Q: A phenylalanine sits among charged side chains on one of the target's helices. What protein is this, and what faces it?

A: The target is a Maribacter protein annotated as "required for attachment to host cells", and it is faced by an 81-residue helical minibinder. All structures and outcomes here come from prediction, with nothing measured in a lab.

Q: Then I start from these sequences.

Target: MKKVGIWLDSKNAHVISLTEDQETIHTINSNIEFFNRTGTGGTRSKWGGNQDVTHEKNYLEKENAQFKNYFKHIAETILDSDELLLFGPADINEKLKKVLAQHYKSLFGKLKAVKKADSMTLNQIKAYVKDFFRQE

Binder: QPPDLEGLSVAELEELLDYYDDLLLIAMIEMDEEDRNDAMDVEADDEEDENETPAQRLRRLRAKIEAMRAEIRRYLRRRRQ

Modelled complex:
């Protein structure tokens, strides 16, 4: 029985794995470079209009692809989980939950909870995961 | 190139909804990243200034994404009924 809790944000996923014999922590870095929305492409051309919206939409599409790679790495790291907890900022958790539901259905079926949480130290993250699974 | 929603199949509408759902989530993550949203030298940002700040553009883009999602959902509800 492997119980896994992950605190994640856009930069790091801290994976806490609990078995009968051991507790481990593994950190996955996203390596996402947040494209600066401050808009090197914010300039109005003579063709203004839709081009501002299209440029920013393309920007979000590139970021979406980077997040998908990050989440793929996370999912592959935890494929052997029997129970799963996600916590951290709500928006990032919703995105990971969607990826699991679409592409990792067995893992999605093991998801016990998704919780909103602010920044935590690694010791706090470990304690949170242990407390969650102690309550069964 | 927004497609004509009336001409899309249910499967095509569902794919399009999924696409806009993805964009909405990324926009929300961007709005929550304080280091990115804190572009620092944003000045008078909404007083008839024709230059939008990056944060204002993101909010407007998010609103357009939400409006498109709502319209796609409306067509899906009609097709399922």
């Amino acid at each position: 029985m492997k119980k896994v809790g992950i605190w994640l944000d856009s930069k790091n996923a801290h994976v806490i794995s609990l078995t009968e014999d051991q507790e481990t922590i593994h950190t996955i870095n996203s390596n996402i470079e947040f494209f600066n929305r401050t808009g090197t492409g914010g300039t109005r051309s003579k063709w203004g209009g839709n081009q501002d919206v299209t440029h920013e939409k393309n920007y979000l599409e590139k970021e979406n692809a980077q997040f998908k790679n990050y989440f793929k790495h996370i999912a592959e790291t935890i494929l052997d989980s029997d129970e799963l907890l996600l916590f951290g900022p709500a928006d990032i958790n919703e995105k990971l939950k969607k990826v699991l539901a679409q592409h990792y259905k067995s893992l999605f079926g093991k998801l016990k909870a998704v919780k909103k949480a602010d920044s935590m130290t690694l010791n706090q993250i470990k304690a949170y995961v242990k407390d969650f699974f102690r309550q069964e | 190139q927004p497609p004509d929603l009336e001409g899309l199949s249910v499967a095509e509408l569902e794919e399009l909804l999924d696409y806009y759902d993805d964009l909405l989530l990324i926009a929300m993550i961007e709005m929550d990243e304080e280091d990115r949203n804190d572009a620092m030298d944003v000045e008078a940002d909404d007083e008839e200034d024709e230059n939008e700040t990056p944060a204002q553009r993101l909010r407007r883009l998010r609103a357009k994404i939400e409006a498109m999602r709502a319209e796609i959902r409306r067509y899906l509800r009609r097709r399922r009924q």

How do they meet?

A: That phenylalanine is the target's Phe67, touched by Ile26 and Ile29 of the binder's first helix, which makes most of the contacts. Each mutant alters the template, meaning the best binder so far.

Q: What do Asp21Arg, Leu23Phe and Leu61Ala do?

A: They are expected to hurt. Leu23 and Leu61 both lie against target Leu60, while Asp21 only grazes target Lys98. The mutant has no reliable placement, but enlarging one leucine and shrinking the other may spoil the fit.

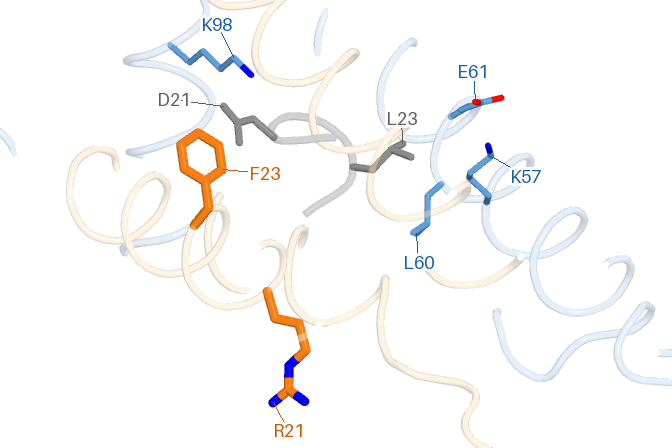
Leu23Phe and Asp21Arg overlaid on the template's pose near target Lys57, Leu60, Glu61 and Lys98, with old side chains gray, new ones orange and target residues blue. Dashes in these pictures mark polar contacts in a single prediction; the text follows the consensus of the predictions, so the two can differ.

Q: And Leu8Ser, Pro54Glu and Arg57Lys?

A: The score is about level. Position 8 stays off the interface, and Glu54 just brushes target Arg37. Lys57 gives up arginine's salt bridge to target Glu56 but also its closeness to target Arg44, so the effects may cancel.

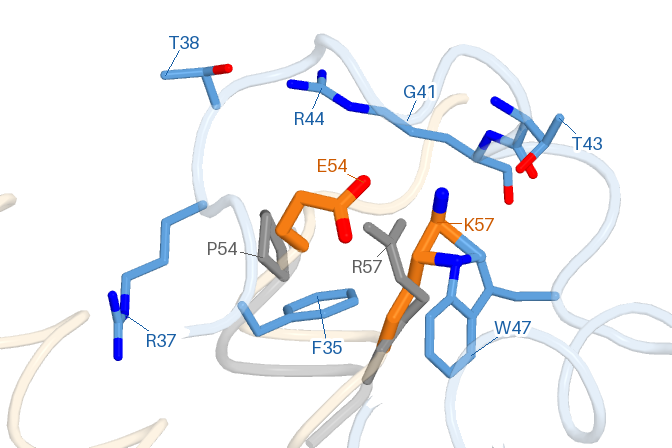
Arg57Lys and Pro54Glu near target Arg37, Arg44 and Trp47.

Q: What about Ile29Ala, Glu30Ser and Arg57Lys?

A: This mutant is predicted to impair binding, and its pose is uncertain. Ile29 covers target Phe67 and Ile92, and Glu30 rests on target Phe34. Since Arg57Lys is tolerated in the previous mutant, shortening these side chains is the likelier cause.

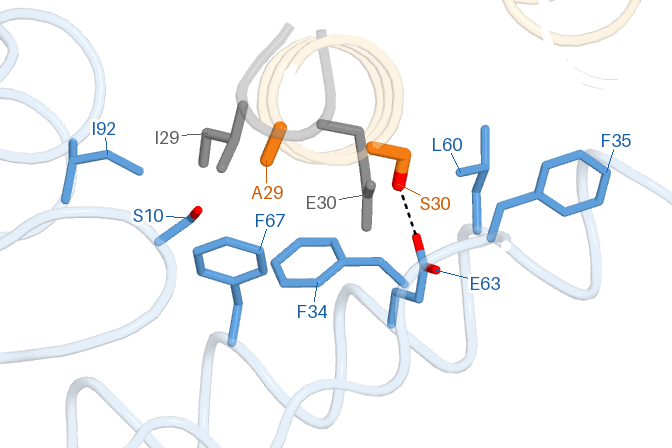
Glu30Ser and Ile29Ala near target Phe34, Glu63, Phe67 and Ile92.

Q: Asp22Gln with Arg60Lys?

A: The modelled interaction gets weaker, leaving no dependable pose. Asp22 forms salt bridges with target Lys68, Lys95 and Lys98, which neutral glutamine cannot do. That probably matters more than changing Arg60, which hardly reaches the target.

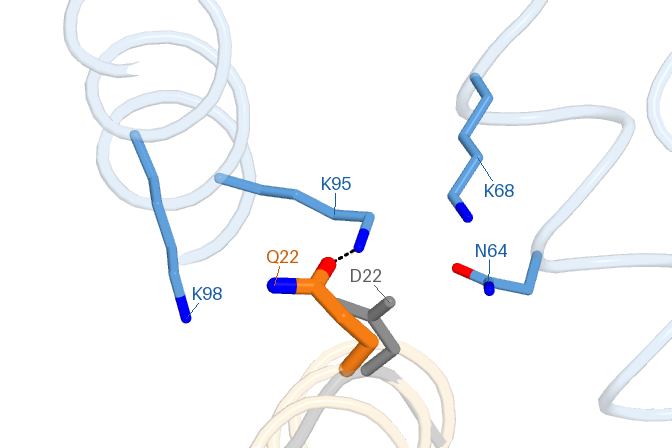
Asp22Gln near target Lys68, Lys95 and Lys98.

Q: How do Leu23Phe, Arg36Tyr and Glu52Arg fare?

A: They are inferior by the score, with no clear placement. Of the replaced residues, only Leu23 has steady contacts, with target Lys57, Leu60 and Glu61. Both mutants carrying Phe23 fall behind, suggesting that the ring fits poorly.

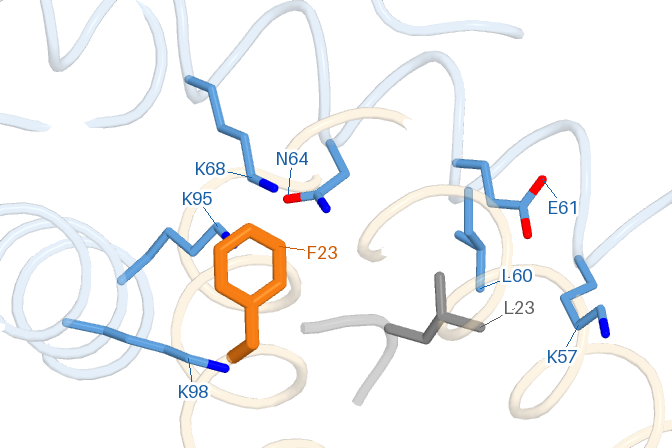
Leu23Phe overlaid on the template's pose near target Lys57, Leu60 and Glu61.

Q: Leu24Met and Leu25Val?

A: Predicted binding is essentially unchanged. Position 24 has no lasting contact, and Val25 leans on target Lys95 as leucine does, so the smaller side chain seems sufficient.

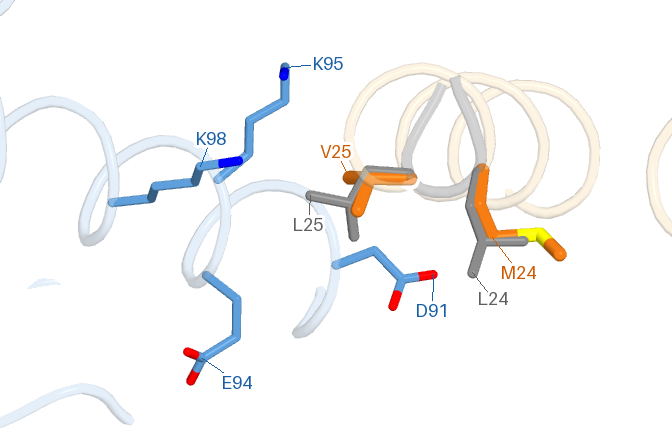
Leu25Val and Leu24Met near target Asp91, Glu94 and Lys95.

Q: What comes of Arg36Leu, Ala39Thr and Leu58Trp?

A: They are expected to make little difference. Positions 36 and 39 remain clear of the target. Trp58, on the second helix, newly reaches target Leu60, without evident benefit.

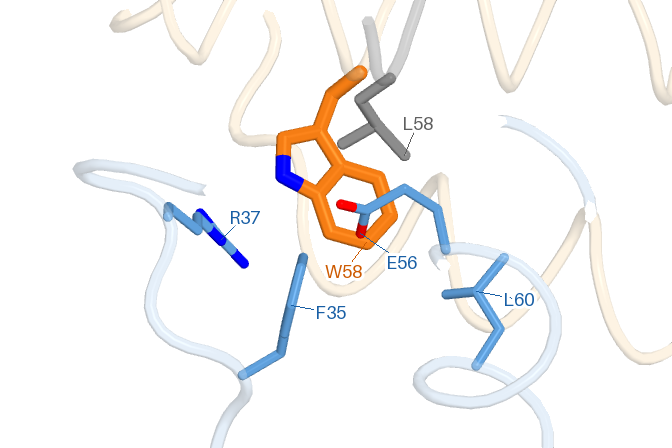
Leu58Trp near target Glu56 and Leu60.

Q: And Ala27Val, Glu30Lys and Pro54Glu?

A: These are predicted to improve binding, and the mutant becomes the template. The pose shifts, and Val27 settles against target Leu60, which alanine scarcely reaches. Glu30 pairs with target Arg37 but sits beside the like-charged Glu63. Lys30 instead forms a salt bridge with Glu63 and a hydrogen bond to the target's Phe35 backbone, still resting on Phe34. Glu54 makes only glancing contact. The charge reversal plausibly helps, though no mutant isolates it.

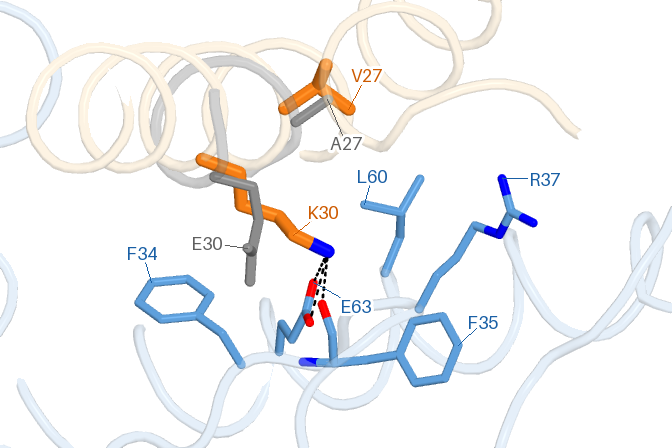
Glu30Lys and Ala27Val near target Phe34, Phe35, Leu60 and Glu63.

Q: Ile26Gly with Lys30Asp?

A: The modelled interaction gets much weaker, and no trustworthy pose emerges. Glycine removes the side chain lying on target Leu60 and Phe67 and tends to loosen helices. Aspartate probably puts negative charge back beside target Glu63.

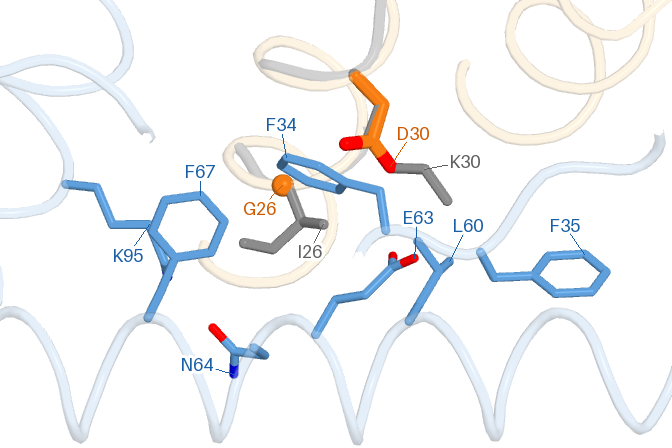
Lys30Asp and Ile26Gly overlaid on the template's pose near target Leu60, Glu63 and Phe67.

Q: What do Leu25Arg and Asp32Tyr do?

A: They are expected to help, and both enter the template. Arg25 keeps leucine's contact with target Lys95, extends to Glu94 and forms a salt bridge with Asp91. Where Asp32 has no steady partner, Tyr32 lies on target Pro89 and hydrogen-bonds to Asp118. These gains apparently outweigh what the shifted pose loses: binder Asp18's hydrogen bond to target Gln102 and binder Asp22's salt bridge to Lys95.

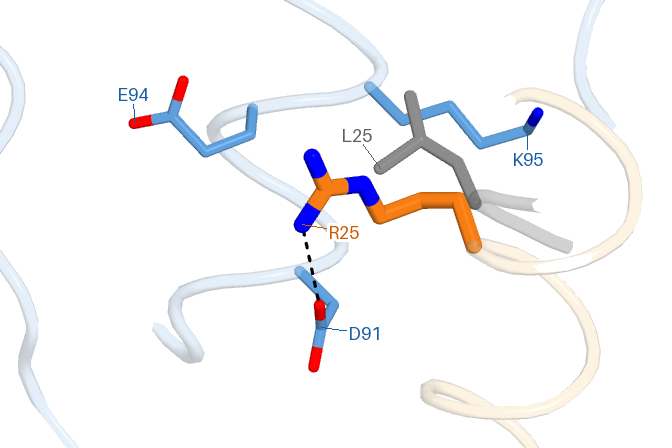
Leu25Arg near target Asp91, Glu94 and Lys95.

Q: Leu23Gln, Tyr32Asn and Arg36His?

A: This mutant is far inferior by the score and has no settled pose. Gln23 brings a polar group toward target Leu60, Asn32 lacks the ring that covers target Pro89, and histidine is a poor substitute in the salt bridge Arg36 now makes with target Asp9. Any of these could contribute.

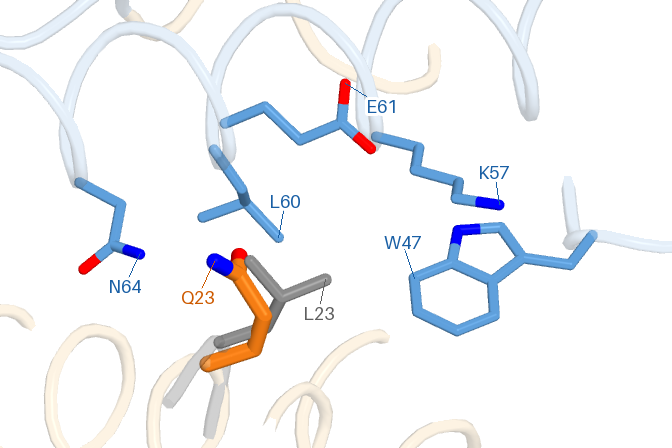
Leu23Gln overlaid on the template's pose near target Lys57, Leu60 and Glu61.

Q: How about Arg36Tyr, Arg57His and Arg60Lys?

A: They are predicted to impair binding severely, leaving the placement unresolved. Tyr36 cannot keep the salt bridge to target Asp9. Arg57 lies against target Arg37 despite their like charges, and Arg60 has no regular contact, so the contacts only partly explain the drop.

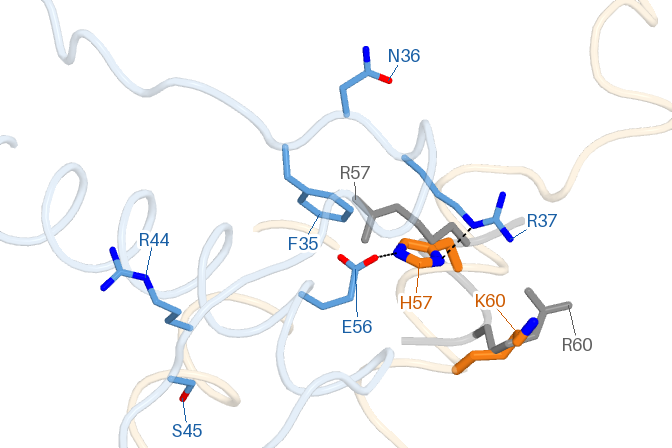
Arg57His and Arg60Lys near target Arg37, Arg44 and Glu56.

Q: Lys30Leu and Glu52Asp?

A: They are expected to hurt a great deal. In a shifted pose, Leu30 touches target Phe34 and Tyr59 but loses lysine's bonds to Glu63 and the Phe35 backbone. Binder position 52 also loses its backbone hydrogen bond to target Arg37. Hydrophobic contact at 30 seems unable to make up for these polar losses.

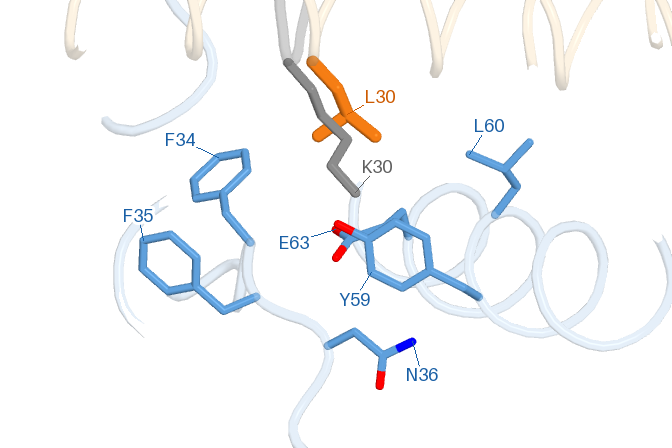
Lys30Leu near target Phe34, Phe35, Tyr59 and Glu63.

Q: And Gln1Ser, Ile26Val and Met28Lys?

A: The modelled interaction gets stronger, so all three carry forward. Val26 retains isoleucine's contacts with target Leu60, Glu63, Asn64 and Phe67, dropping only Lys95. Lys28 rests on target Asp91, which methionine merely skims; the opposite charges may help, although no salt bridge appears. Position 1 stays out of contact.

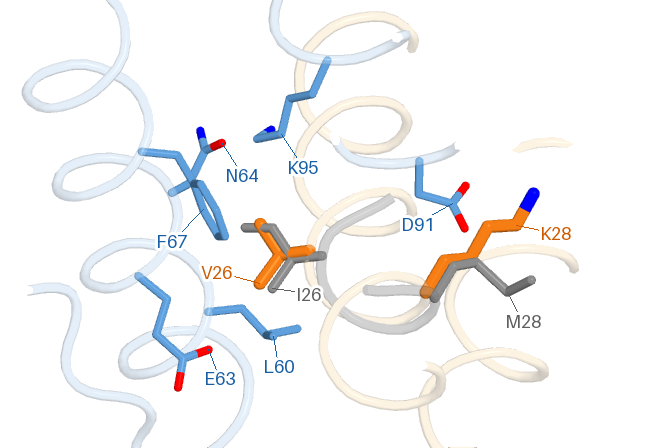
Ile26Val and Met28Lys near target Leu60, Phe67 and Asp91.

Q: What about Val26Tyr, Tyr32Trp and Arg57Tyr?

A: The result is much inferior by the score, with no convincing pose. Tyrosine may be too bulky for Val26's place by target Leu60 and Phe67. Trp32 lacks tyrosine's hydroxyl for target Asp118, and Tyr57 cannot keep the salt bridge Arg57 now forms with target Glu56.

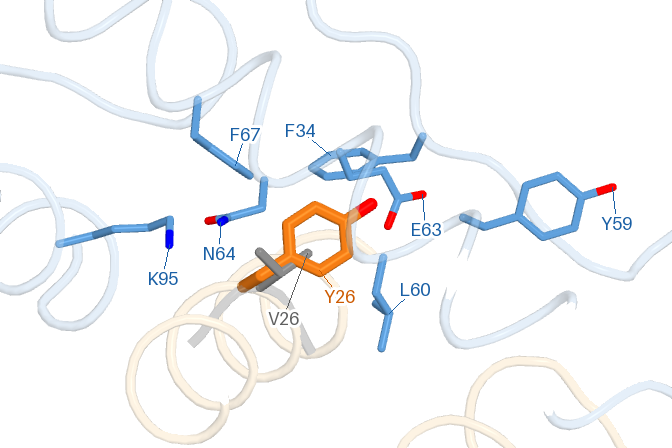
Val26Tyr overlaid on the template's pose near target Leu60, Asn64 and Phe67.

Q: Glu33Lys, Glu50Gln and Glu52Asp?

A: Binding is predicted to suffer badly, and the pose is indeterminate. Glu33 hydrogen-bonds to target Ser10, and lysine there might lose that bond and repel target Lys11. The two loop residues have little or no contact, though Glu52Asp appears in another poor mutant and remains suspect.

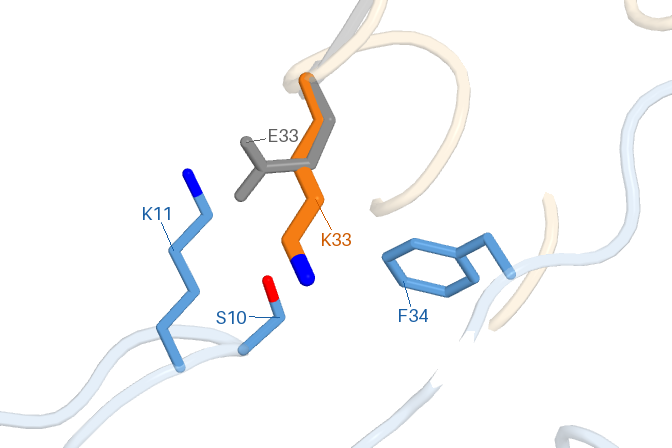
Glu33Lys overlaid on the template's pose near target Ser10, Lys11 and Phe34.

Q: Which design comes out best?

A: The template carrying Gln1Ser, Leu25Arg, Ile26Val, Ala27Val, Met28Lys, Glu30Lys, Asp32Tyr and Pro54Glu. It is far superior to the start by the score, and its predicted interface is confident.

Its sequence is: SPPDLEGLSVAELEELLDYYDDLLRVVKIKMYEEDRNDAMDVEADDEEDENETEAQRLRRLRAKIEAMRAEIRRYLRRRRQ

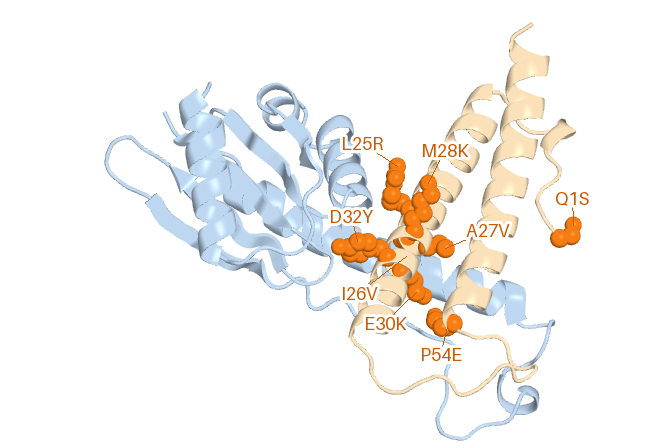
The final complex, with the target pale blue, the binder pale orange and side chains that differ from the start as orange spheres.

Q: What does this target want from a binder?

A: The predictions favor an aliphatic core on the first helix, with Leu23, Val26, Val27 and Ile29 covering the target's Leu60, Phe67 and Ile92. Around it they favor matched charges: binder Asp18 and Asp22 for target Lys98, Arg25 and Lys28 for Asp91, Lys30 for Glu63, Arg36 for Asp9 and Arg57 for Glu56. Binder Tyr32 and Glu33 add hydrogen bonds to target Asp118 and Ser10.

Since the mutations come in groups, individual lessons are inferences. Still, the predictions argue against aromatic rings at binder positions 23 and 26, stripping back the side chains at 26 and 29, neutralizing Asp22, reversing the charge of Glu33, and trading Lys30 for an acidic or hydrophobic residue.